Designing a minibinder for a bacterial ArsR-type protein

A tryptophan stands in the middle of the binding site on this bacterial HTH arsR-type domain-containing protein, within a helical strip of aromatic side chains and leucines bordered by charged residues. The binder is a helical miniprotein of 90 residues. All structures and outcomes here are computed, and none is measured.

Target sequence: MSETVDVFSALANPTRRELLRLLLDGPRPVQELADHFDLRRPSVSEHLRVLKDAGLVGEQREGRQRYYRLRAAPLREVSDWLTPYEQFWRGRLSAFGELLDERES

Starting binder sequence: PTFPEELAEILDKDIIAPLYNMILEQVKKNPGEKTKDRMKAIFDAAREPYLRRLRSTLEEAGKGEHADEVVSLADKHWKKHLAMLKKALQ

Here is the predicted structure of the unmutated complex.
């Protein structure tokens, strides 16, 4: 219903996008995620909270560690919104490359 | 103008400026703060993938010696349009 509220705002920050990339291969503990950035753990935890509130990550506790995992379902809406623009510039860059090849000849 | 400047002008005219206009048209079709925020995010997020693909396109076409300058000029054009977009959608 409203679980995916403002997923675009959550994705607007480069740190949050990199956090999601790190989760592509599976769940990770918060310390491992924090170690990847030169940031304090509370700052990384705040980014993870924003991602969780957008539905993009889930939190799970195993023993003494908190793990985060990617939840990909909200990304479908993002993909649907992005596709026409990506198709446009990709097609135009392909044509540009063909123009460069003709000048090479 | 220099060869890299000519290429960057083509890229701005044929790709970056039209993409900016497509973004504005979407906001016109669906007015509202949520649409404005999303379209700014879409334009901003396209920058890095576009520049990466531009660089590889130049290298594949044998123009690698110009890649740094063309990409730098295209990035300046992109950032100009992004600033215009943020102002237009205040």
């Amino acid at each position: 219903m409203s679980e995916t509220v403002d997923v675009f705002s959550a994705l607007a920050n480069p740190t949050r996008r990199e956090l999601l990339r790190l989760l592509l291969d599976g769940p990770r503990p918060v310390q491992e995620l924090a170690d990847h950035f030169d940031l304090r753990r509370p700052s990384v935890s705040e980014h993870l909270r924003v991602l969780k509130d957008a539905g993009l990550v889930g939190e799970q506790r195993e023993g003494r560690q908190r793990y985060y995992r990617l939840r990909a379902a909200p990304l479908r809406e993002v993909s649907d919104w992005l596709t026409p623009y990506e198709q446009f510039w990709r097609g135009r860059l392909s044509a540009f490359g063909e123009l460069l090849d003709e000048r090479e000849s | 103008p220099t060869f890299p400047e000519e290429l960057a002008e083509i890229l701005d005219k044929d790709i970056i400026a039209p993409l900016y206009n497509m973004i504005l048209e979407q906001v016109k079709k669906n007015p509202g703060e949520k649409t404005k925020d999303r379209m700014k995010a879409i334009f901003d997020a396209a920058r890095e993938p576009y520049l990466r693909r531009l660089r590889s396109t130049l290298e594949e076409a044998g123009k690698g010696e110009h890649a740094d300058e063309v990409v730098s000029l295209a990035d300046k054009h992109w950032k100009k349009h992004l600033a215009m977009l943020k102002k237009a959608l205040q």

The central tryptophan is the target's W89, and the binder's first two helices lie along the strip around it. Mutations always refer to the binder. Each design is made from, and compared with, the best design so far, called the template.

Problem: How does the starting binder respond to D37L+A61H, both in helix 2?

Solution: It comes out ahead in the prediction, and this design becomes the template. Aspartate 37 had no stable partner, whereas leucine rests against target D6. Alanine 61 touched only target L100; histidine keeps that contact, reaches target G97 and D101, and hydrogen bonds to D101 and the G97 backbone. Binder E6 also gains a salt bridge to target R103. Histidine's reach and polar ring plausibly suit this edge, though either mutation could supply the gain.

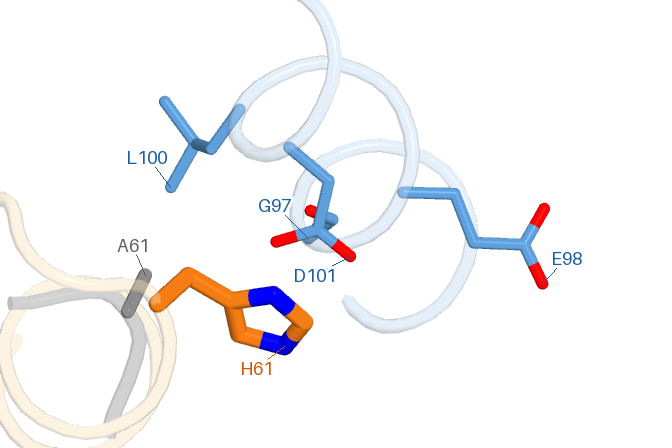
A61H is shown with target G97, E98, L100 and D101, the old side chain in gray, the new in orange and the target residues in blue. The close-ups each come from a single predicted structure, whose polar contacts are dashed; only those that persist from model to model count as bonds in the text.

Problem: What follows from L11V+L37P, in helices 1 and 2?

Solution: The design is predicted to bind worse and is set aside. Valine 11 still meets target F96, but proline 37 gives up the contact with target D6, and binder I15 loses target W89. Proline lacks the backbone hydrogen that helices use for bonding, so it may disturb helix 2.

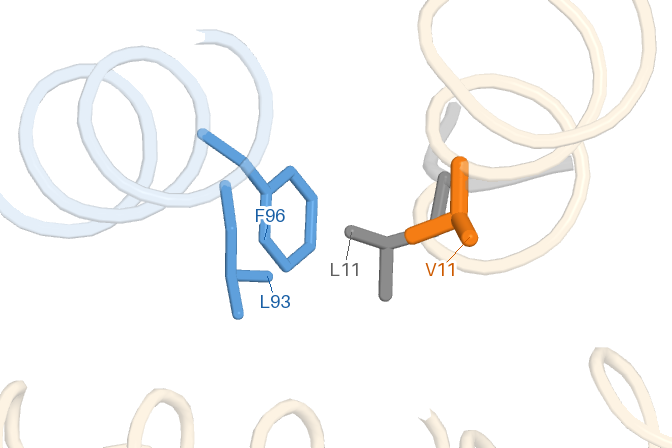
L11V is shown beside target L93 and F96.

Problem: How does I42M+R53Y, within helix 2, compare with the template?

Solution: It comes out behind in the prediction, so the template stays. Isoleucine 42 fits among target F8, W81, L82 and Y85, and methionine loses F8. Tyrosine 53 removes a positive charge near target R90 and keeps target W89, but lets go of target L93. Binder I23 also parts from target Y85. The lost packing may outweigh any relief from charge repulsion.

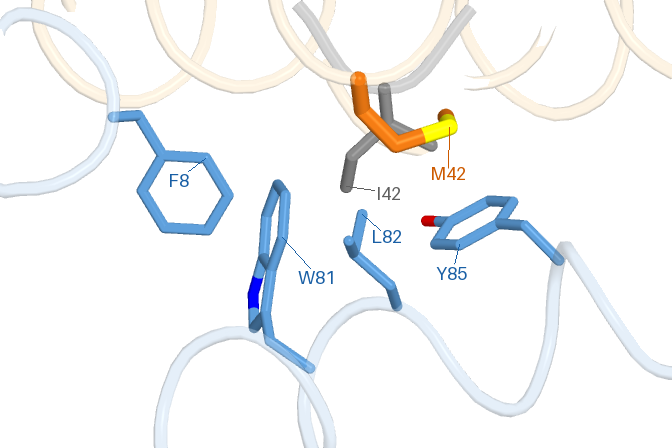
I42M is shown among target F8, W81, L82 and Y85.

Problem: What is the effect of E6D+L58M, in helices 1 and 2?

Solution: Predicted binding is about the same, and neither mutation is kept. The shorter aspartate loses the salt bridge to target R103, while methionine 58 retains target L100 but not F96. Neither lost contact appears essential.

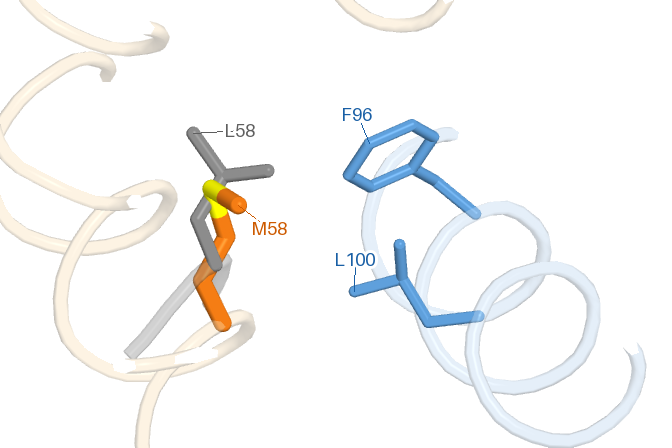
L58M is shown with target F96 and L100.

Problem: Where does I42L+L54R, both in helix 2, rank?

Solution: It falls far behind in the prediction and is dropped. In the template, binder I42 sits in its largely aromatic cluster and binder L54 lies against target L93 and F96. The mutant cannot be placed reliably on the target, so there are no new contacts to read. Altered branching at 42 or a bulky charge beside nonpolar residues at 54 could be responsible.

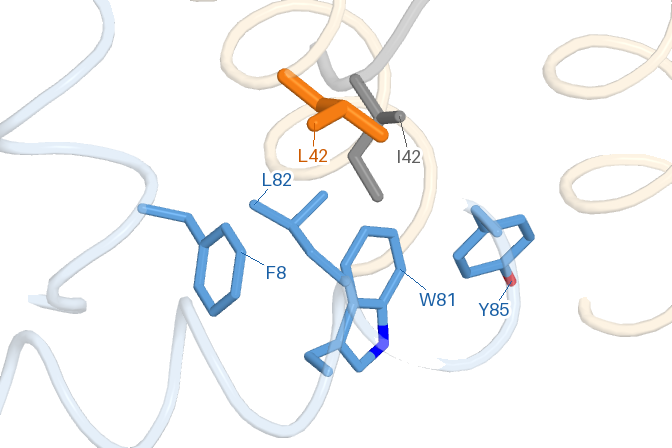
I42L is shown with target F8, W81, L82 and Y85.

Problem: What does A41V+R53D do in helix 2?

Solution: The pair is computed to be favorable and enters the template. Alanine 41 reached only target F8, while valine adds target L11 and A12. Arginine 53 lay against target W89 and L93, close to the like charge of target R90; aspartate forms a salt bridge with R90 and a hydrogen bond to W89. Binder L19 and A46 also gain target W89, although some packing on target W81, L82 and Y85 is lost. Charge pairing and a larger nonpolar side chain may both contribute.

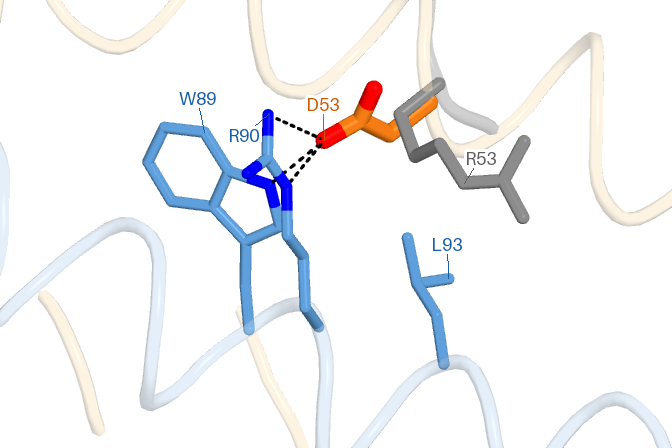
R53D is shown with target W89, R90 and L93, with the old binder laid onto the new pose.

Problem: How does the template respond to L37F+L54I, also in helix 2?

Solution: The prediction is essentially level, and the template stands. Leucine 37 now lies against target F8, S9 and A12, and phenylalanine covers the same residues. Isoleucine 54 only grazes target L93, which leucine contacted more fully. Other contacts shift both ways, and the larger ring seems to offer little extra.

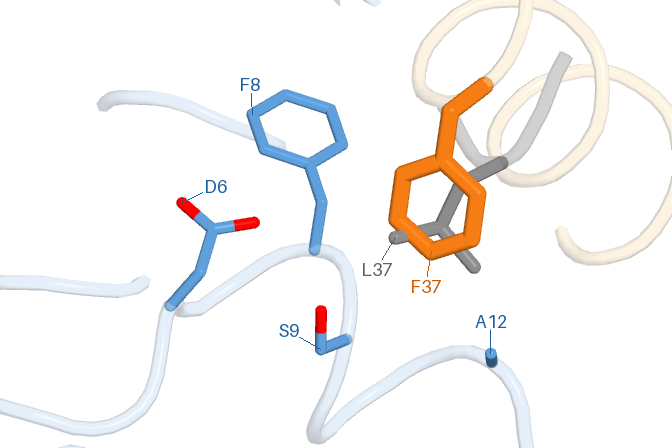
L37F is shown near target D6, F8, S9 and A12.

Problem: What happens with E6K+I15V, both in helix 1?

Solution: Computed binding hardly moves, so the pair is not carried forward. Lysine 6 loses the salt bridge to target R103, and valine 15 holds target W89 and R92 but no longer reaches L93. A new salt bridge from binder K63 to target E104 may compensate, or the lost contacts may matter little.

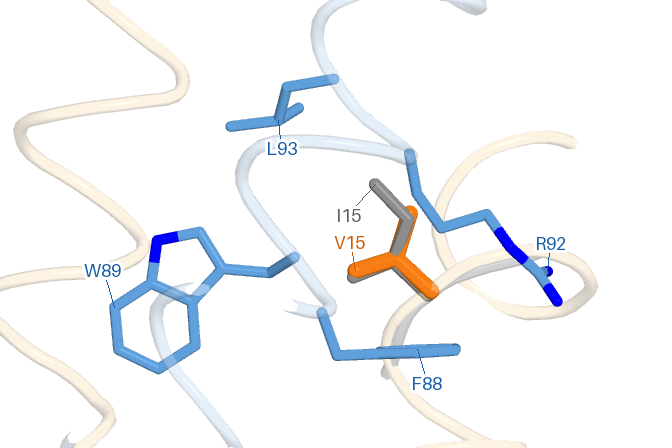
I15V is shown with target F88, W89, R92 and L93.

Problem: How does E6S+I42H, in helices 1 and 2, fare?

Solution: It is predicted to bind much worse and is discarded. Serine 6 merely brushes target R103. Histidine 42 contacts target L82 and Y85 but loses F8 and W81. Earlier designs gave up the position 6 salt bridge with little effect, so the likelier cause is a polar ring at 42, where isoleucine filled a nonpolar space.

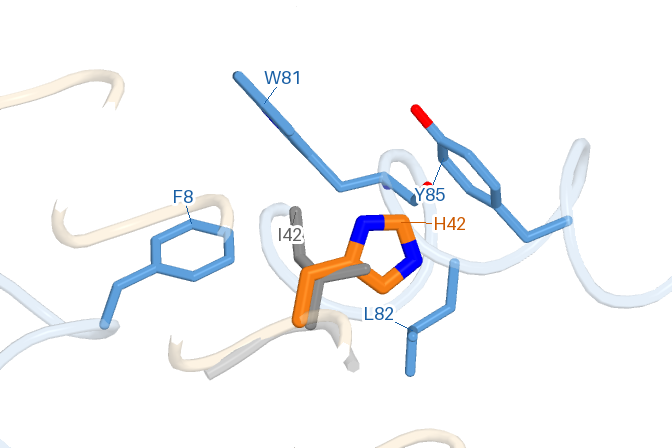
I42H is shown among target F8, W81, L82 and Y85.

Problem: What comes of I15A+Y50F, in helices 1 and 2?

Solution: The design roughly ties with the template in the prediction and does not replace it. Alanine 15 surrenders isoleucine's packing against target W89, R92 and L93, only skimming F88 and R92. Phenylalanine 50 keeps target W89 and L93, suggesting that tyrosine's hydroxyl is dispensable. Binder L54 gains target F96, but the contacts do not clearly explain why the loss at 15 is tolerated.

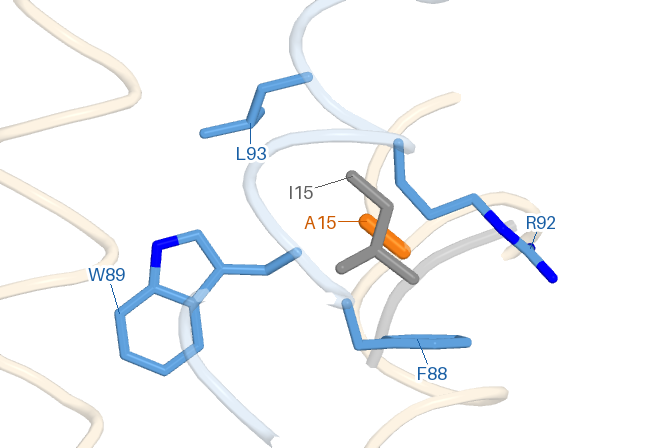
I15A is shown beside target F88, W89, R92 and L93.

Problem: What is the result of N30E+L54N, in a loop and helix 2?

Solution: This design is predicted to bind better and becomes the template. Position 30 has no lasting target contact before or after, and asparagine 54 trades leucine's packing on target L93 for glancing contact with L93 and F96. These local changes do not explain the gain. It may be indirect, since binder Q26 and R38 now meet target W81, and binder M39 meets target Y85.

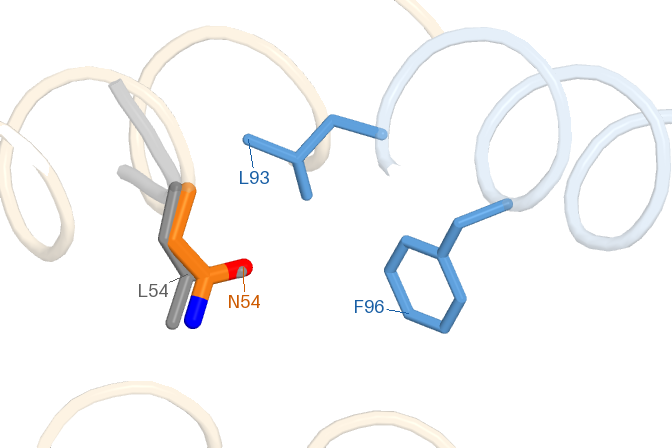
L54N is shown with target L93 and F96.

Problem: How does I23E+N54E, in helices 1 and 2, compare?

Solution: The pair is computed to be strongly unfavorable and is left behind. Glutamate 23 keeps isoleucine's contact with target Y85 and adds a hydrogen bond, while glutamate 54 settles against target L93. Binder M39 loses target Y85. Drawing charged groups out of water onto a largely nonpolar surface probably costs more than the new contacts return, though the two mutations cannot be separated.

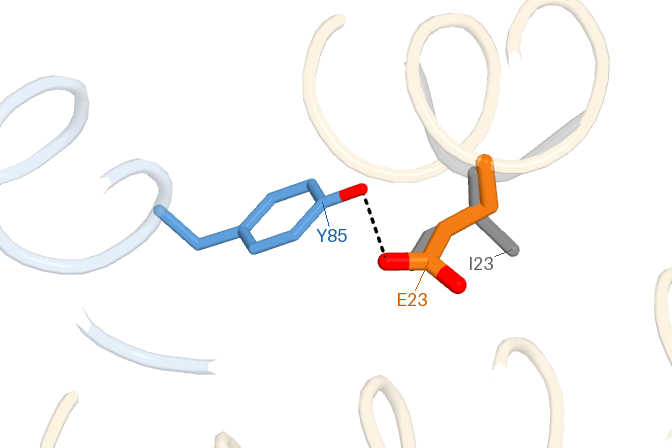
I23E is shown beside target Y85.

Problem: What does K63D, in helix 3, do on its own?

Solution: It leaves predicted binding about unchanged, and lysine stays. Lysine touches target L100 and S105 and hydrogen bonds to the backbone of target R103 and S105. Aspartate loses these contacts and sits near the like charge of target E104. The target's terminal loop therefore seems to contribute little, perhaps because it is exposed and mobile.

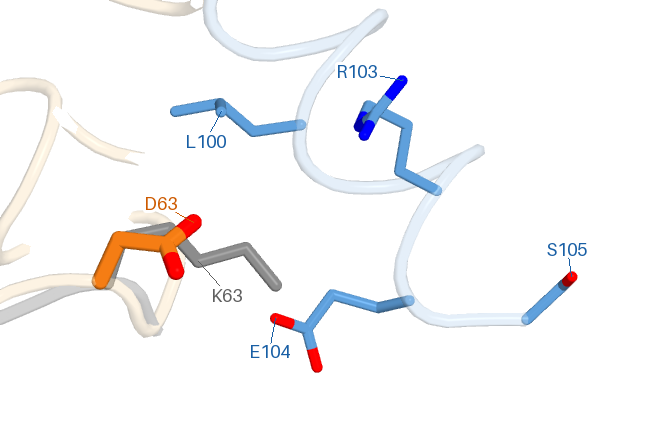
K63D is shown with target L100, R103, E104 and S105.

Problem: What is the effect of D14G in helix 1?

Solution: It is computed to be roughly neutral and is not adopted. Position 14 makes a backbone hydrogen bond to target R92 with either residue, which suggests that the aspartate side chain is not needed.

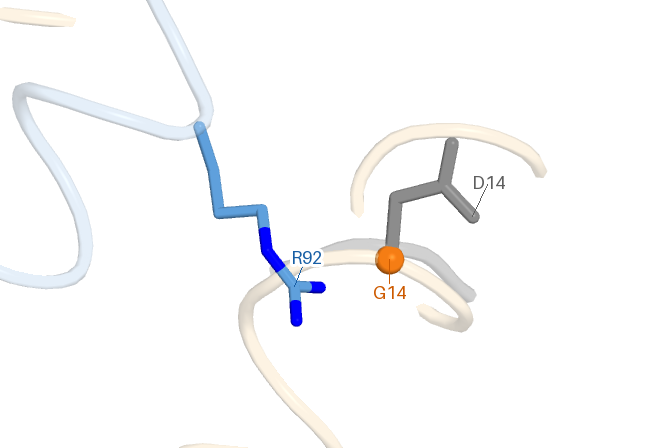
D14G is shown beside target R92.

Problem: How does A45I, in helix 2, fare?

Solution: It comes out ahead in the prediction and joins the template. Alanine made only faint contact with target V78 and L82, whereas isoleucine rests against target R17. As the sole mutation it earns the credit, probably because its added bulk reaches the arginine, whose long side chain offers nonpolar surface as well as charge.

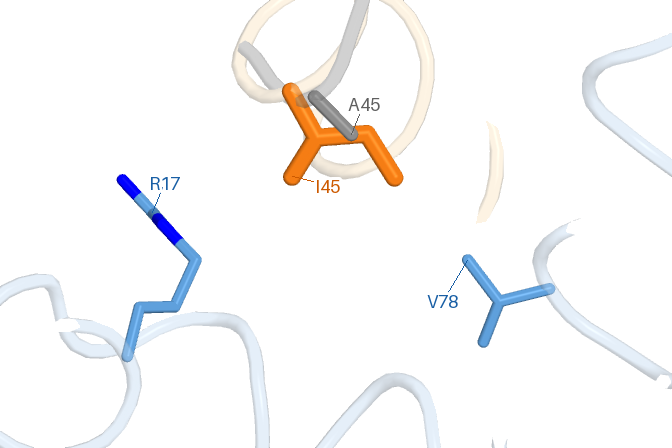
A45I is shown with target R17 and V78.

Problem: What follows from L19Y+Q26V, both in helix 1?

Solution: The design is predicted to bind worse, and the template is retained. Tyrosine 19 meets target Y85, F88 and W89 just as leucine did, while valine 26 loses target W81 and only grazes Y85. Binder M39 also loses target W81, binder E48 its salt bridge to target R21, and binder D53 its hydrogen bond to target W89. Crowding at 19 or shorter reach at 26 could account for this.

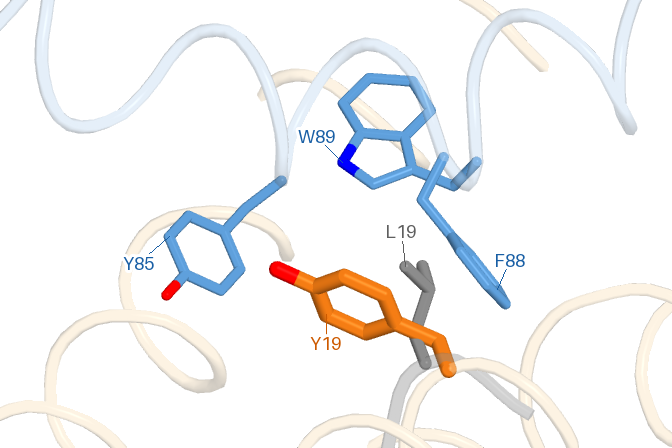
L19Y is shown among target Y85, F88 and W89.

The best design overall carries N30E+D37L+A41V+A45I+R53D+L54N+A61H. It is predicted to bind far better than the start, and its interface is modelled with confidence.

Final binder sequence: PTFPEELAEILDKDIIAPLYNMILEQVKKEPGEKTKLRMKVIFDIAREPYLRDNRSTLEEHGKGEHADEVVSLADKHWKKHLAMLKKALQ

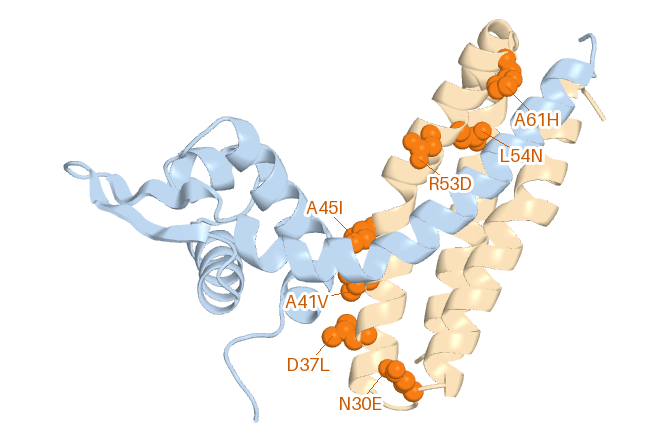
The whole final complex is shown with the target in pale blue, the binder in pale orange and the side chains that differ from the start as orange spheres.

The predictions favor a binder that covers the target's aromatic strip with nonpolar side chains. Binder L7, I10, L11 and L58 gather around target F96, binder L19, M22 and I23 around target Y85, and binder P49 and Y50 against target W89. Isoleucine appears preferred at binder position 42, among target F8, W81, L82 and Y85: every design that replaces it ranks lower, although each carries a second mutation. Nearby, the predictions favor isoleucine at 45 and, on evidence from paired mutations, valine at 41 and leucine or phenylalanine at 37.

At the strip's borders, the favored designs match polar partners, with binder D53 facing target R90 and W89, and binder H61 facing target G97 and D101. Binder positions 6, 14, 15 and 63 tolerate the substitutions tried, and 54 does best uncharged, with asparagine in the top design. The predictions argue against proline at 37, charges at 23 or 54, a polar ring at 42, and tyrosine at 19 combined with valine at 26.